Editing a minibinder against an AIR9-like A9 domain

The starting design is a 92-residue minibinder that lays a beta sheet across the strands and loops of its target, an AIR9-like A9 domain-containing protein from fabids. All structures and binding outcomes here are computer predictions, not measurements.

Target sequence: MKKLLLFLKGPGIENFQIIGDAIPGNKLLGCGYPVRGTSLCMFQWVRHLQDGTRQYIEGATNPEYIVTADDVDKIIAVECIPMDDQGRQGDIVRLFANDQSKIKCGTRPISQENDKKSVGKDNLDKKTN

Starting binder: ELTFKVRLGDGGEVRSDPYSVESRELEEDTWLVRISGPLKSEEDADEELREYKRLGREAVEELRRDEPSVRLLNMEAAVFGDTVYVYLRVRR

Folding the sequences together gives this model.
């Protein structure tokens, strides 16, 4: 009986996914469907090293992330903390890019920028300093 | 300067009028800190958001004086109704 309130979940994101090809120079976009009142998300991109260490990528706090040479041979993930308009936060949602596979080197100069979709654009871009 | 102090691992809400501060442990060695306070004027909301973000950075610097390993991973701020919220993701 006293556990019934645990079924009331806070804000969340459904169908969270990463769009884009995970090769150096390309943009990845974390996006999903806000649920239970979500109006803001905190993003953090994370590099998983071969030794199992997690490295929080400094400054990589946007839904967009440009893959770099430092990501080669590592697994990239994005973490999202959903928040509602009453100041409540939900559980972390985590997703791995590249089907949880290591980023591979092999990029040649390419001017193709075909994945600049705004699908994951939420109107909560409050990242001014 | 600051009229409140952030403490990691407390879990509870601490009020220091006009501000309220809550911290909640996330996964391994990371916390989410929420600082909230009044929005004085909707016309000045962008300026007030900047001031609240400055307060958030200053609060982390104060925390680092006691716990030098703490790092600020991310900060977001938003206005909901008449309240400004600043969220700080920190690691120890």
């Amino acid at each position: 009986m006293k556990k019934l309130l645990l079924f009331l979940k806070g804000p969340g994101i459904e169908n969270f996914q990463i769009i884009g090809d995970a090769i150096p120079g390309n943009k990845l976009l974390g996006c999903g469907y806000p649920v239970r009142g979500t109006s803001l998300c905190m993003f953090q991109w994370v590099r998983h090293l071969q030794d199992g260490t997690r490295q929080y990528i400094e400054g990589a706090t946007n839904p967009e992330y440009i893959v770099t040479a430092d990501d080669v041979d590592k697994i990239i993930a994005v973490e999202c903390i959903p928040m509602d308009d009453q100041g409540r936060q939900g559980d972390i949602v985590r997703l791995f890019a590249n089907d949880q596979s290591k980023i591979k080197c092999g990029t040649r100069p390419i001017s193709q920028e075909n994945d600049k979709k705004s699908v994951g654009k939420d109107n909560l871009d409050k990242k001014t300093n | 300067e600051l009229t409140f102090k952030v403490r990691l691992g407390d879990g509870g809400e601490v009020r220091s009028d006009p501000y309220s501060v809550e911290s909640r442990e996330l996964e391994e060695d990371t916390w989410l800190v929420r600082i909230s306070g009044p929005l004085k004027s909707e016309e000045d909301a962008d300026e007030e958001l900047r001031e609240y973000k400055r307060l958030g950075r200053e609060a982390v610097e104060e925390l680092r004086r006691d716990e030098p390993s703490v790092r600020l991973l991310n900060m977001e701020a938003a206005v909901f109704g008449d309240t400004v919220y600043v969220y700080l993701r920190v690691r120890r």

In the middle of the interface, the binder's Leu32, Asn74, Glu76 and Tyr87 gather around target Met42. On one side, binder Glu27 and Arg89 form salt bridges, and several side chains lean on target Tyr56. On the other, binder Arg34, Phe80 and Tyr85 meet the target loop running from Asp84 to Gln89. Every edit is on the binder, and each mutant is compared with the best so far, called the working design.

1. What happens with Glu27 to Asp, Leu73 to Val and Arg89 to Tyr? Glu27 pairs with target Arg54 and Arg94, Leu73 rests on target Tyr56, and Arg89 pairs with target Glu79. Result: the predicted effect is negative, so the starting design stays. Asp27 keeps its salt bridges but no longer reaches target Ile92, while Val73 adds contact with target Gln44. Tyr89 lies against target Met42, Gln44 and Ile81 and hydrogen-bonds to Glu79, and binder Tyr87 loses target Met42. The new packing may not repay the lost contacts and charge pair.

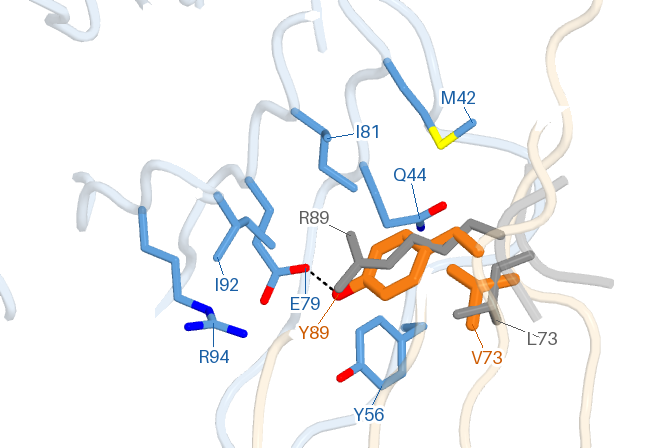
Arg89 to Tyr and Leu73 to Val near target Gln44, Tyr56 and Glu79, with old side chains gray, new ones orange and target residues blue. The close-ups each come from a single predicted structure, whose polar contacts are dashed; the description keeps to bonds found in a majority of the models.

2. How do Glu27 to Lys and Leu73 to Met fare? These reverse the charge facing target Arg54 and Arg94 and put a more flexible chain by target Tyr56. Result: by the model, this mutant is far less likely to bind, and it is dropped. It has no reliable placement on the target. Repulsion between lysine and the arginines is a plausible cause, though the methionine could contribute.

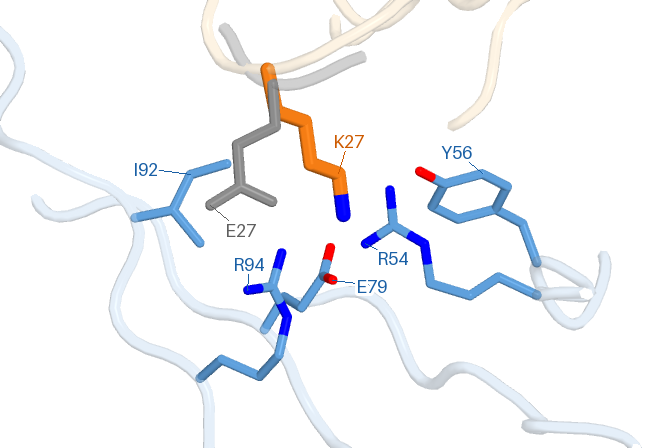
Glu27 to Lys, overlaid on the earlier design's pose, near target Arg54 and Arg94.

3. What about Arg34 to Lys, Arg50 to Gln and Tyr85 to Arg? Arg34 hydrogen-bonds to the backbone of target Gly87, Tyr85 lies against target Gln86 and Gly87, and Arg50, on a helix, has no lasting target contact. Result: the predicted effect is positive, and this becomes the working design. Lys34 keeps the backbone bond and adds one to target Gln89, while Arg85 bonds to the backbone of target Asp85 and still touches Gly87. Flexible hydrogen-bond donors may suit this loop well enough to offset losses elsewhere, including binder Tyr87's bond to target Gly87.

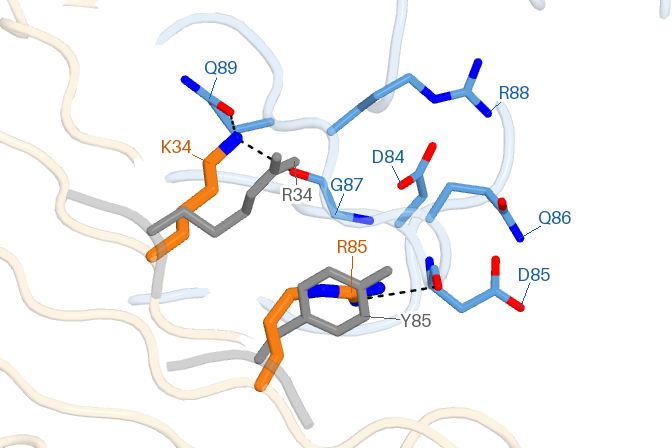
Arg34 to Lys and Tyr85 to Arg beside target Asp85, Gly87 and Gln89.

4. Do Thr30 to Asn and Phe80 to Glu change the picture? Thr30 touches target Tyr56, and Phe80 touches target Asp85. Result: the model finds binding more likely, and both edits are carried forward. Asn30 now hydrogen-bonds to target Tyr56, which may explain the gain, although neither edit is tested alone. Glu80 still touches target Asp85, with no obvious chemical advantage.

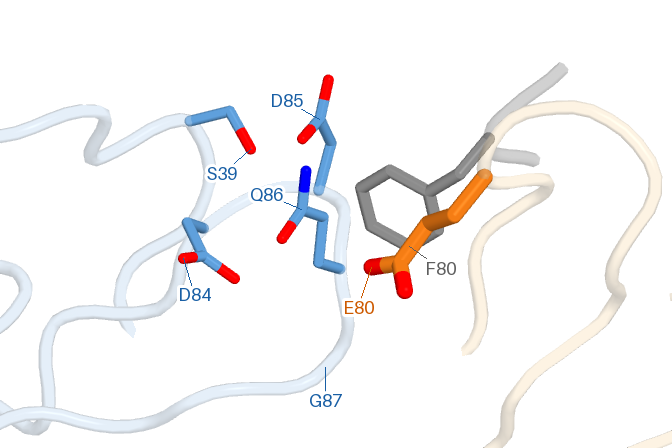
Phe80 to Glu beside target Asp84 and Asp85.

5. What follows from Glu27 to Lys with Arg89 to Lys? Glu27 pairs with the target arginines, while Arg89 pairs with target Glu79 and now also touches Ile81. Result: the predicted effect is strongly negative, and the working design stands. The model cannot settle on a bound arrangement. Position 89 keeps its charge, so suspicion falls on the reversal at 27, shared with mutant 2.

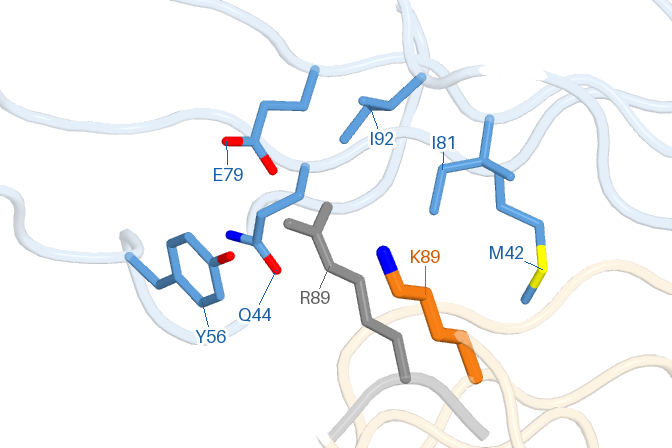
Arg89 to Lys near target Glu79 and Ile81.

6. How does the center respond to Asn74 to Gln and Glu76 to Phe? Both old residues touch target Met42, and Asn74 also contacts target Thr61 and hydrogen-bonds to the backbone of Phe43. Result: binding becomes much less likely in the model, and neither edit is kept. No trustworthy pose emerges. A backbone partner leaves little freedom, so glutamine may be too long to make the bond, or the phenyl ring may crowd the site.

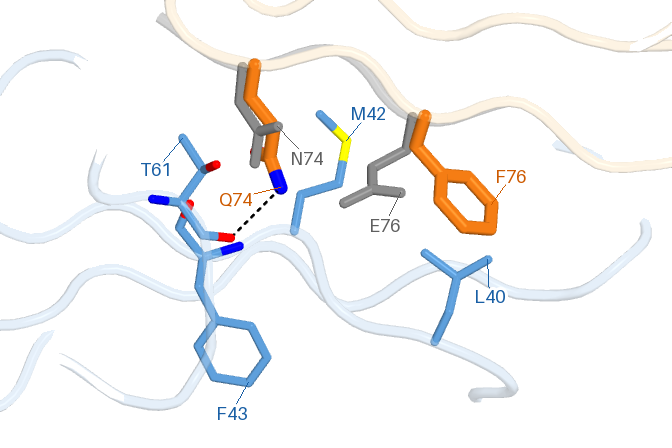
Asn74 to Gln and Glu76 to Phe near target Met42, Phe43 and Thr61.

7. What do Asn74 to Leu and Tyr87 to Phe do? Asn74 holds the backbone of target Phe43, and Tyr87 nestles among target Leu40, Met42, Met83 and Gly87. Result: a large negative effect is predicted, and the pair is set aside. The binder's position is uncertain. Leucine is close to asparagine in size but its side chain cannot hydrogen-bond, which suggests that polarity matters here. Losing the tyrosine hydroxyl may also cost something.

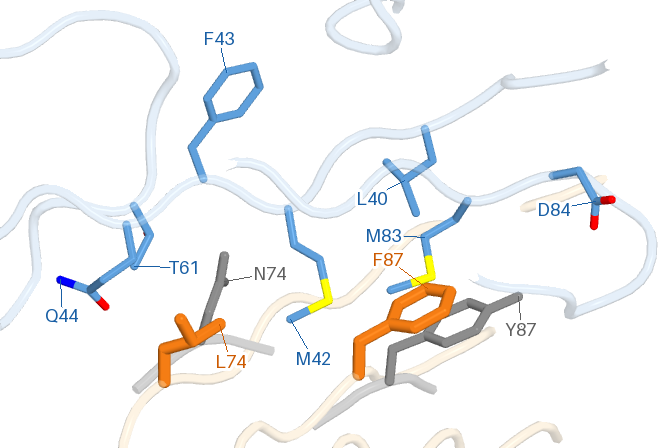
Tyr87 to Phe and Asn74 to Leu near target Leu40, Met42, Phe43 and Met83.

8. What comes of Lys34 to Asn, Asn74 to Ile and Arg89 to His? Lys34 bonds to target Gly87 and Gln89, Asn74 to target Phe43, and Arg89 pairs with target Glu79. Result: the model rates this mutant far less likely to bind, so it is discarded. Without a dependable pose, the cause is open. Isoleucine lacks a polar group, and the shorter asparagine and histidine may not reach the old partners.

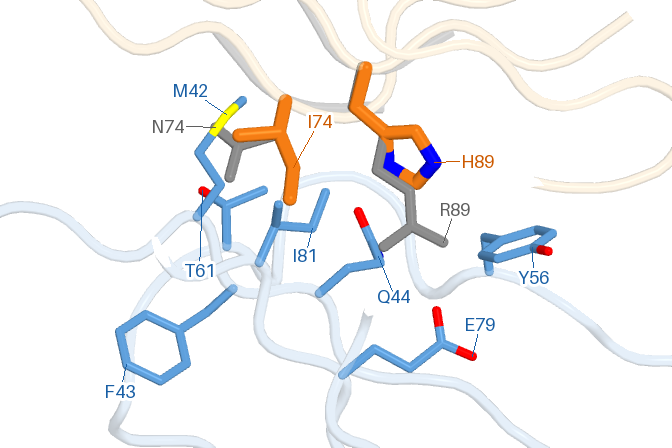
Asn74 to Ile and Arg89 to His, overlaid on the earlier design's pose, near target Phe43 and Glu79.

9. Where do Glu27 to Gln, Leu73 to Thr and Arg85 to Asn lead? The old residues meet the target's arginines, Tyr56 and Gly87, respectively. Result: the predicted effect is sharply negative, and the working design is unchanged. The model cannot place the mutant with confidence. Glutamine has roughly glutamate's shape without its charge, so lost salt bridges are a reasonable guess, though both other side chains also shrink.

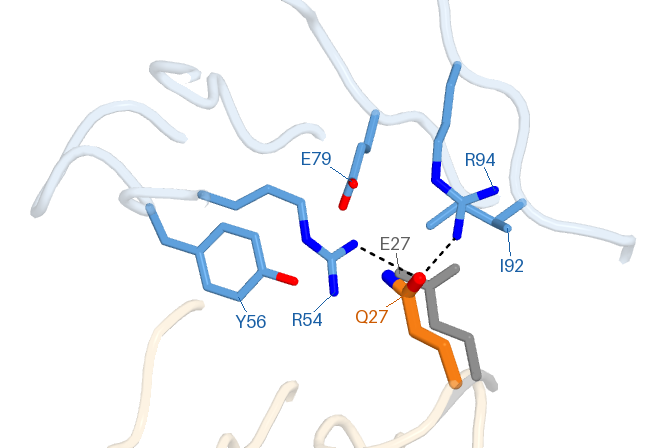
Glu27 to Gln near target Arg54, Ile92 and Arg94.

10. What is the effect of Leu26 to Phe and Asn30 to Lys? Leu26 sits against target Ile92, and Asn30 hydrogen-bonds to target Tyr56. Result: by the model, binding is far less likely, and both edits are left behind. No clear docking emerges. The ring may be too bulky for its spot, or lysine may bring positive charge too close to target Arg54.

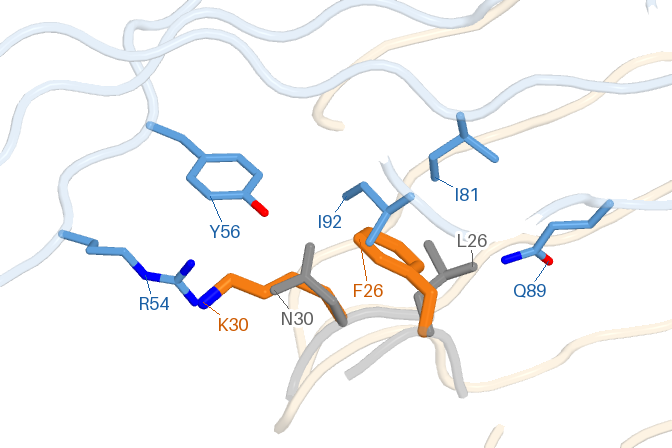
Leu26 to Phe and Asn30 to Lys near target Arg54, Tyr56 and Ile92.

11. How do Leu32 to Tyr and Leu73 to Gln play out? Leu32 touches target Met83 and Gln89, and Leu73 touches target Tyr56. Result: the prediction is strongly negative, so both leucines stay. Tyr32 keeps the same neighbors, Gln73 adds a hydrogen bond to target Gln44, and binder Arg91 gains a salt bridge to target Glu58. However, the binder's Glu27, Asn30 and Lys34 lose their respective links to target Ile92, Tyr56 and Gln89. The edits seem to shift the fit in a way the new bonds cannot make up for.

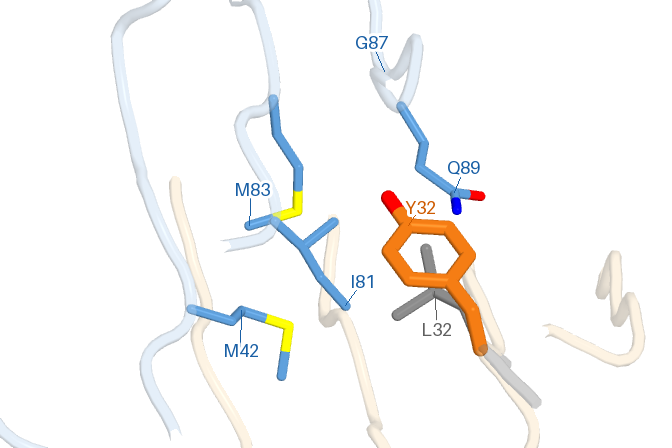
Leu32 to Tyr near target Met42, Met83 and Gln89.

12. What if the edits are Asn30 to Leu and Arg85 to Leu? Asn30 bonds to target Tyr56, and Arg85 lies on target Gly87. Result: this mutant is much less likely to bind, by the model, and goes no further. Leu30 only grazes target Ile92, and Leu85 hardly reaches target Asp85 and Gly87. Binder Leu26 and Glu27 also come away from target Ile92. The leucines apparently give up polar interactions without finding much surface to bury.

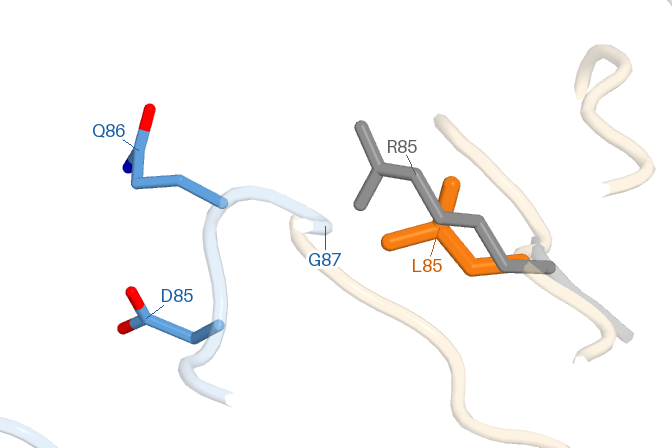
Arg85 to Leu beside target Asp85, Gln86 and Gly87.

13. How do Glu27 to Gln, Leu73 to Gln and Arg85 to Glu combine? At stake are the contacts with target Arg54 and Arg94, Tyr56, and Gly87, in that order. Result: the predicted effect is large and negative, and none is adopted. The pose is again unresolved with a neutral residue at 27. Glu85 may add repulsion from the acidic target loop.

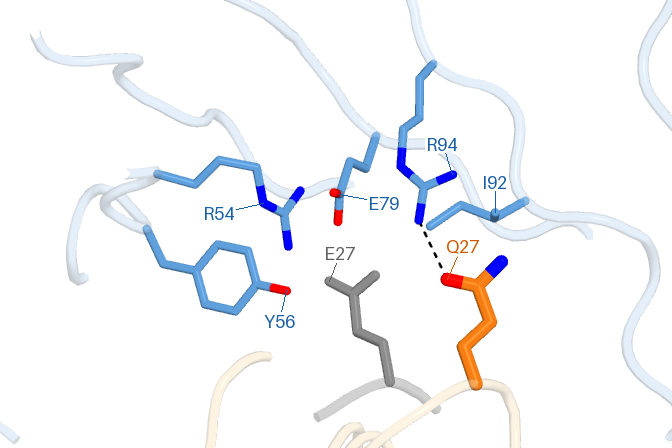
Glu27 to Gln near target Arg54, Glu79 and Arg94.

14. What about Asn30 to Asp with Arg85 to Leu? The old side chains contact target Tyr56 and Gly87, respectively. Result: the model makes binding far less likely, and the working design holds. Asp30 keeps the hydrogen bond but puts its charge near target Glu79, while Leu85 again only brushes the loop. Repulsion may contribute, and the edit shared with mutant 12 suggests that leucine suits position 85 poorly.

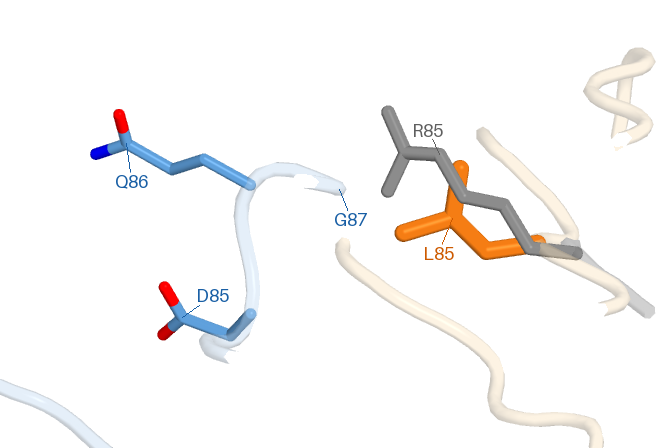
Arg85 to Leu next to the target stretch from Asp85 to Gly87.

15. What do Ser23 to Val and Arg24 to Tyr bring? Ser23 makes no stable contact, and Arg24 only skims target Gln89. Result: the predicted effect is positive, and this mutant becomes the working design. Tyr24 settles against target Gln89, probably giving it a broader, firmer surface. Val23 has no steady contact either, but valine favors beta strands and could help indirectly.

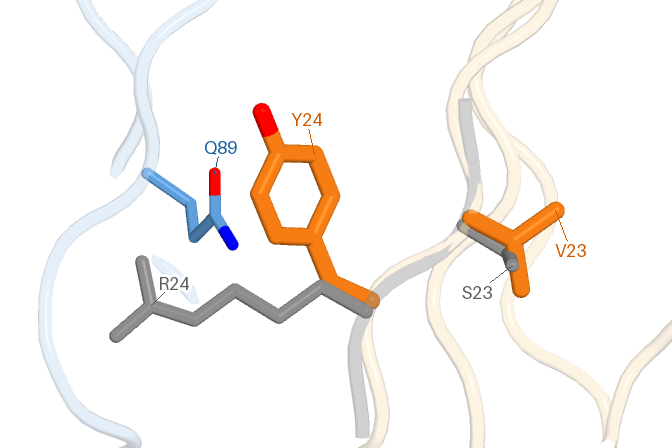
Arg24 to Tyr and Ser23 to Val with target Gln89.

16. What happens with Glu80 to Lys and Arg89 to His? Glu80 touches target Asp85, and Arg89 pairs with target Glu79. Result: binding is predicted to be much less likely, and the edits are not kept. Lys80 bonds to the backbone of target Asp85, but His89 merely rests on target Ile81. Binder Asn30 and Arg85 also lose their contacts with target Tyr56 and Gly87. Histidine is short and mostly neutral, so the missing salt bridge is a likely contributor.

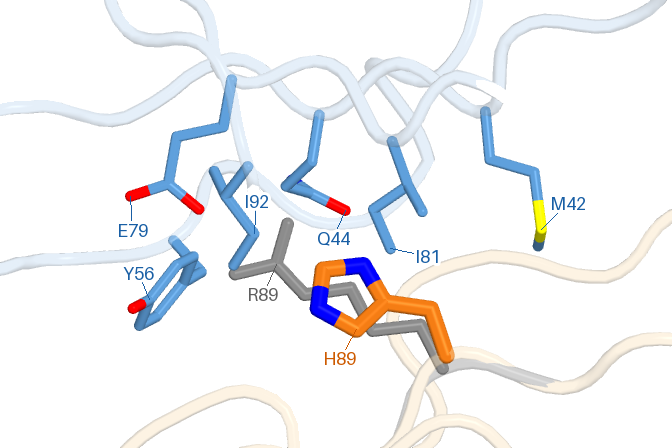
Arg89 to His near target Glu79 and Ile81.

The best design overall is mutant 15, which also carries the edits of mutants 3 and 4. The model places it confidently and finds it far more likely to bind than the start.

Final binder: ELTFKVRLGDGGEVRSDPYSVEVYELEEDNWLVKISGPLKSEEDADEELQEYKRLGREAVEELRRDEPSVRLLNMEAAVEGDTVRVYLRVRR

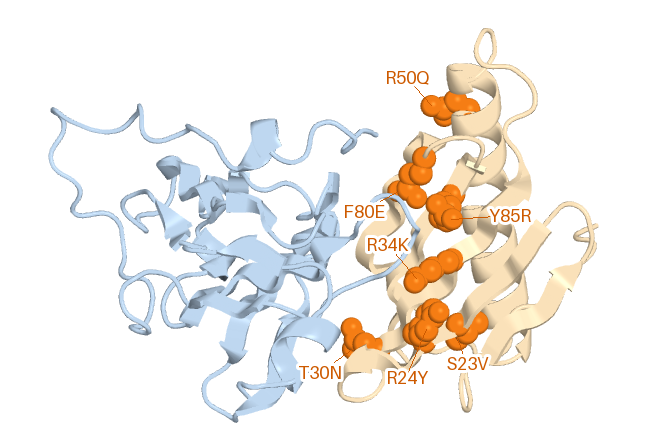
The final complex, with the target pale blue, the binder pale orange and side chains that differ from the start as orange spheres.

What does this target want? Because the edits come in groups, preferences at single positions are inferences. The predictions favor matched charges: glutamate at binder position 27 for target Arg54 and Arg94, and arginine at 89 for target Glu79. In the center, they favor keeping binder Asn74 for the backbone of target Phe43, with Tyr87 and Leu32 on the target's methionine patch. Leucines at 26 and 73 cover target Ile92 and Tyr56, and a neutral hydrogen-bonding asparagine at 30 suits that tyrosine. Along the target loop, they favor long, positive donors at binder positions 34 and 85 and an aromatic ring at 24.

The predictions argue against a neutral or positive residue at 27, replacing Asn74 or Arg89, charge or leucine at 30, and leucine at 85. Extra contacts are no guarantee of a better prediction when they displace the ones already there.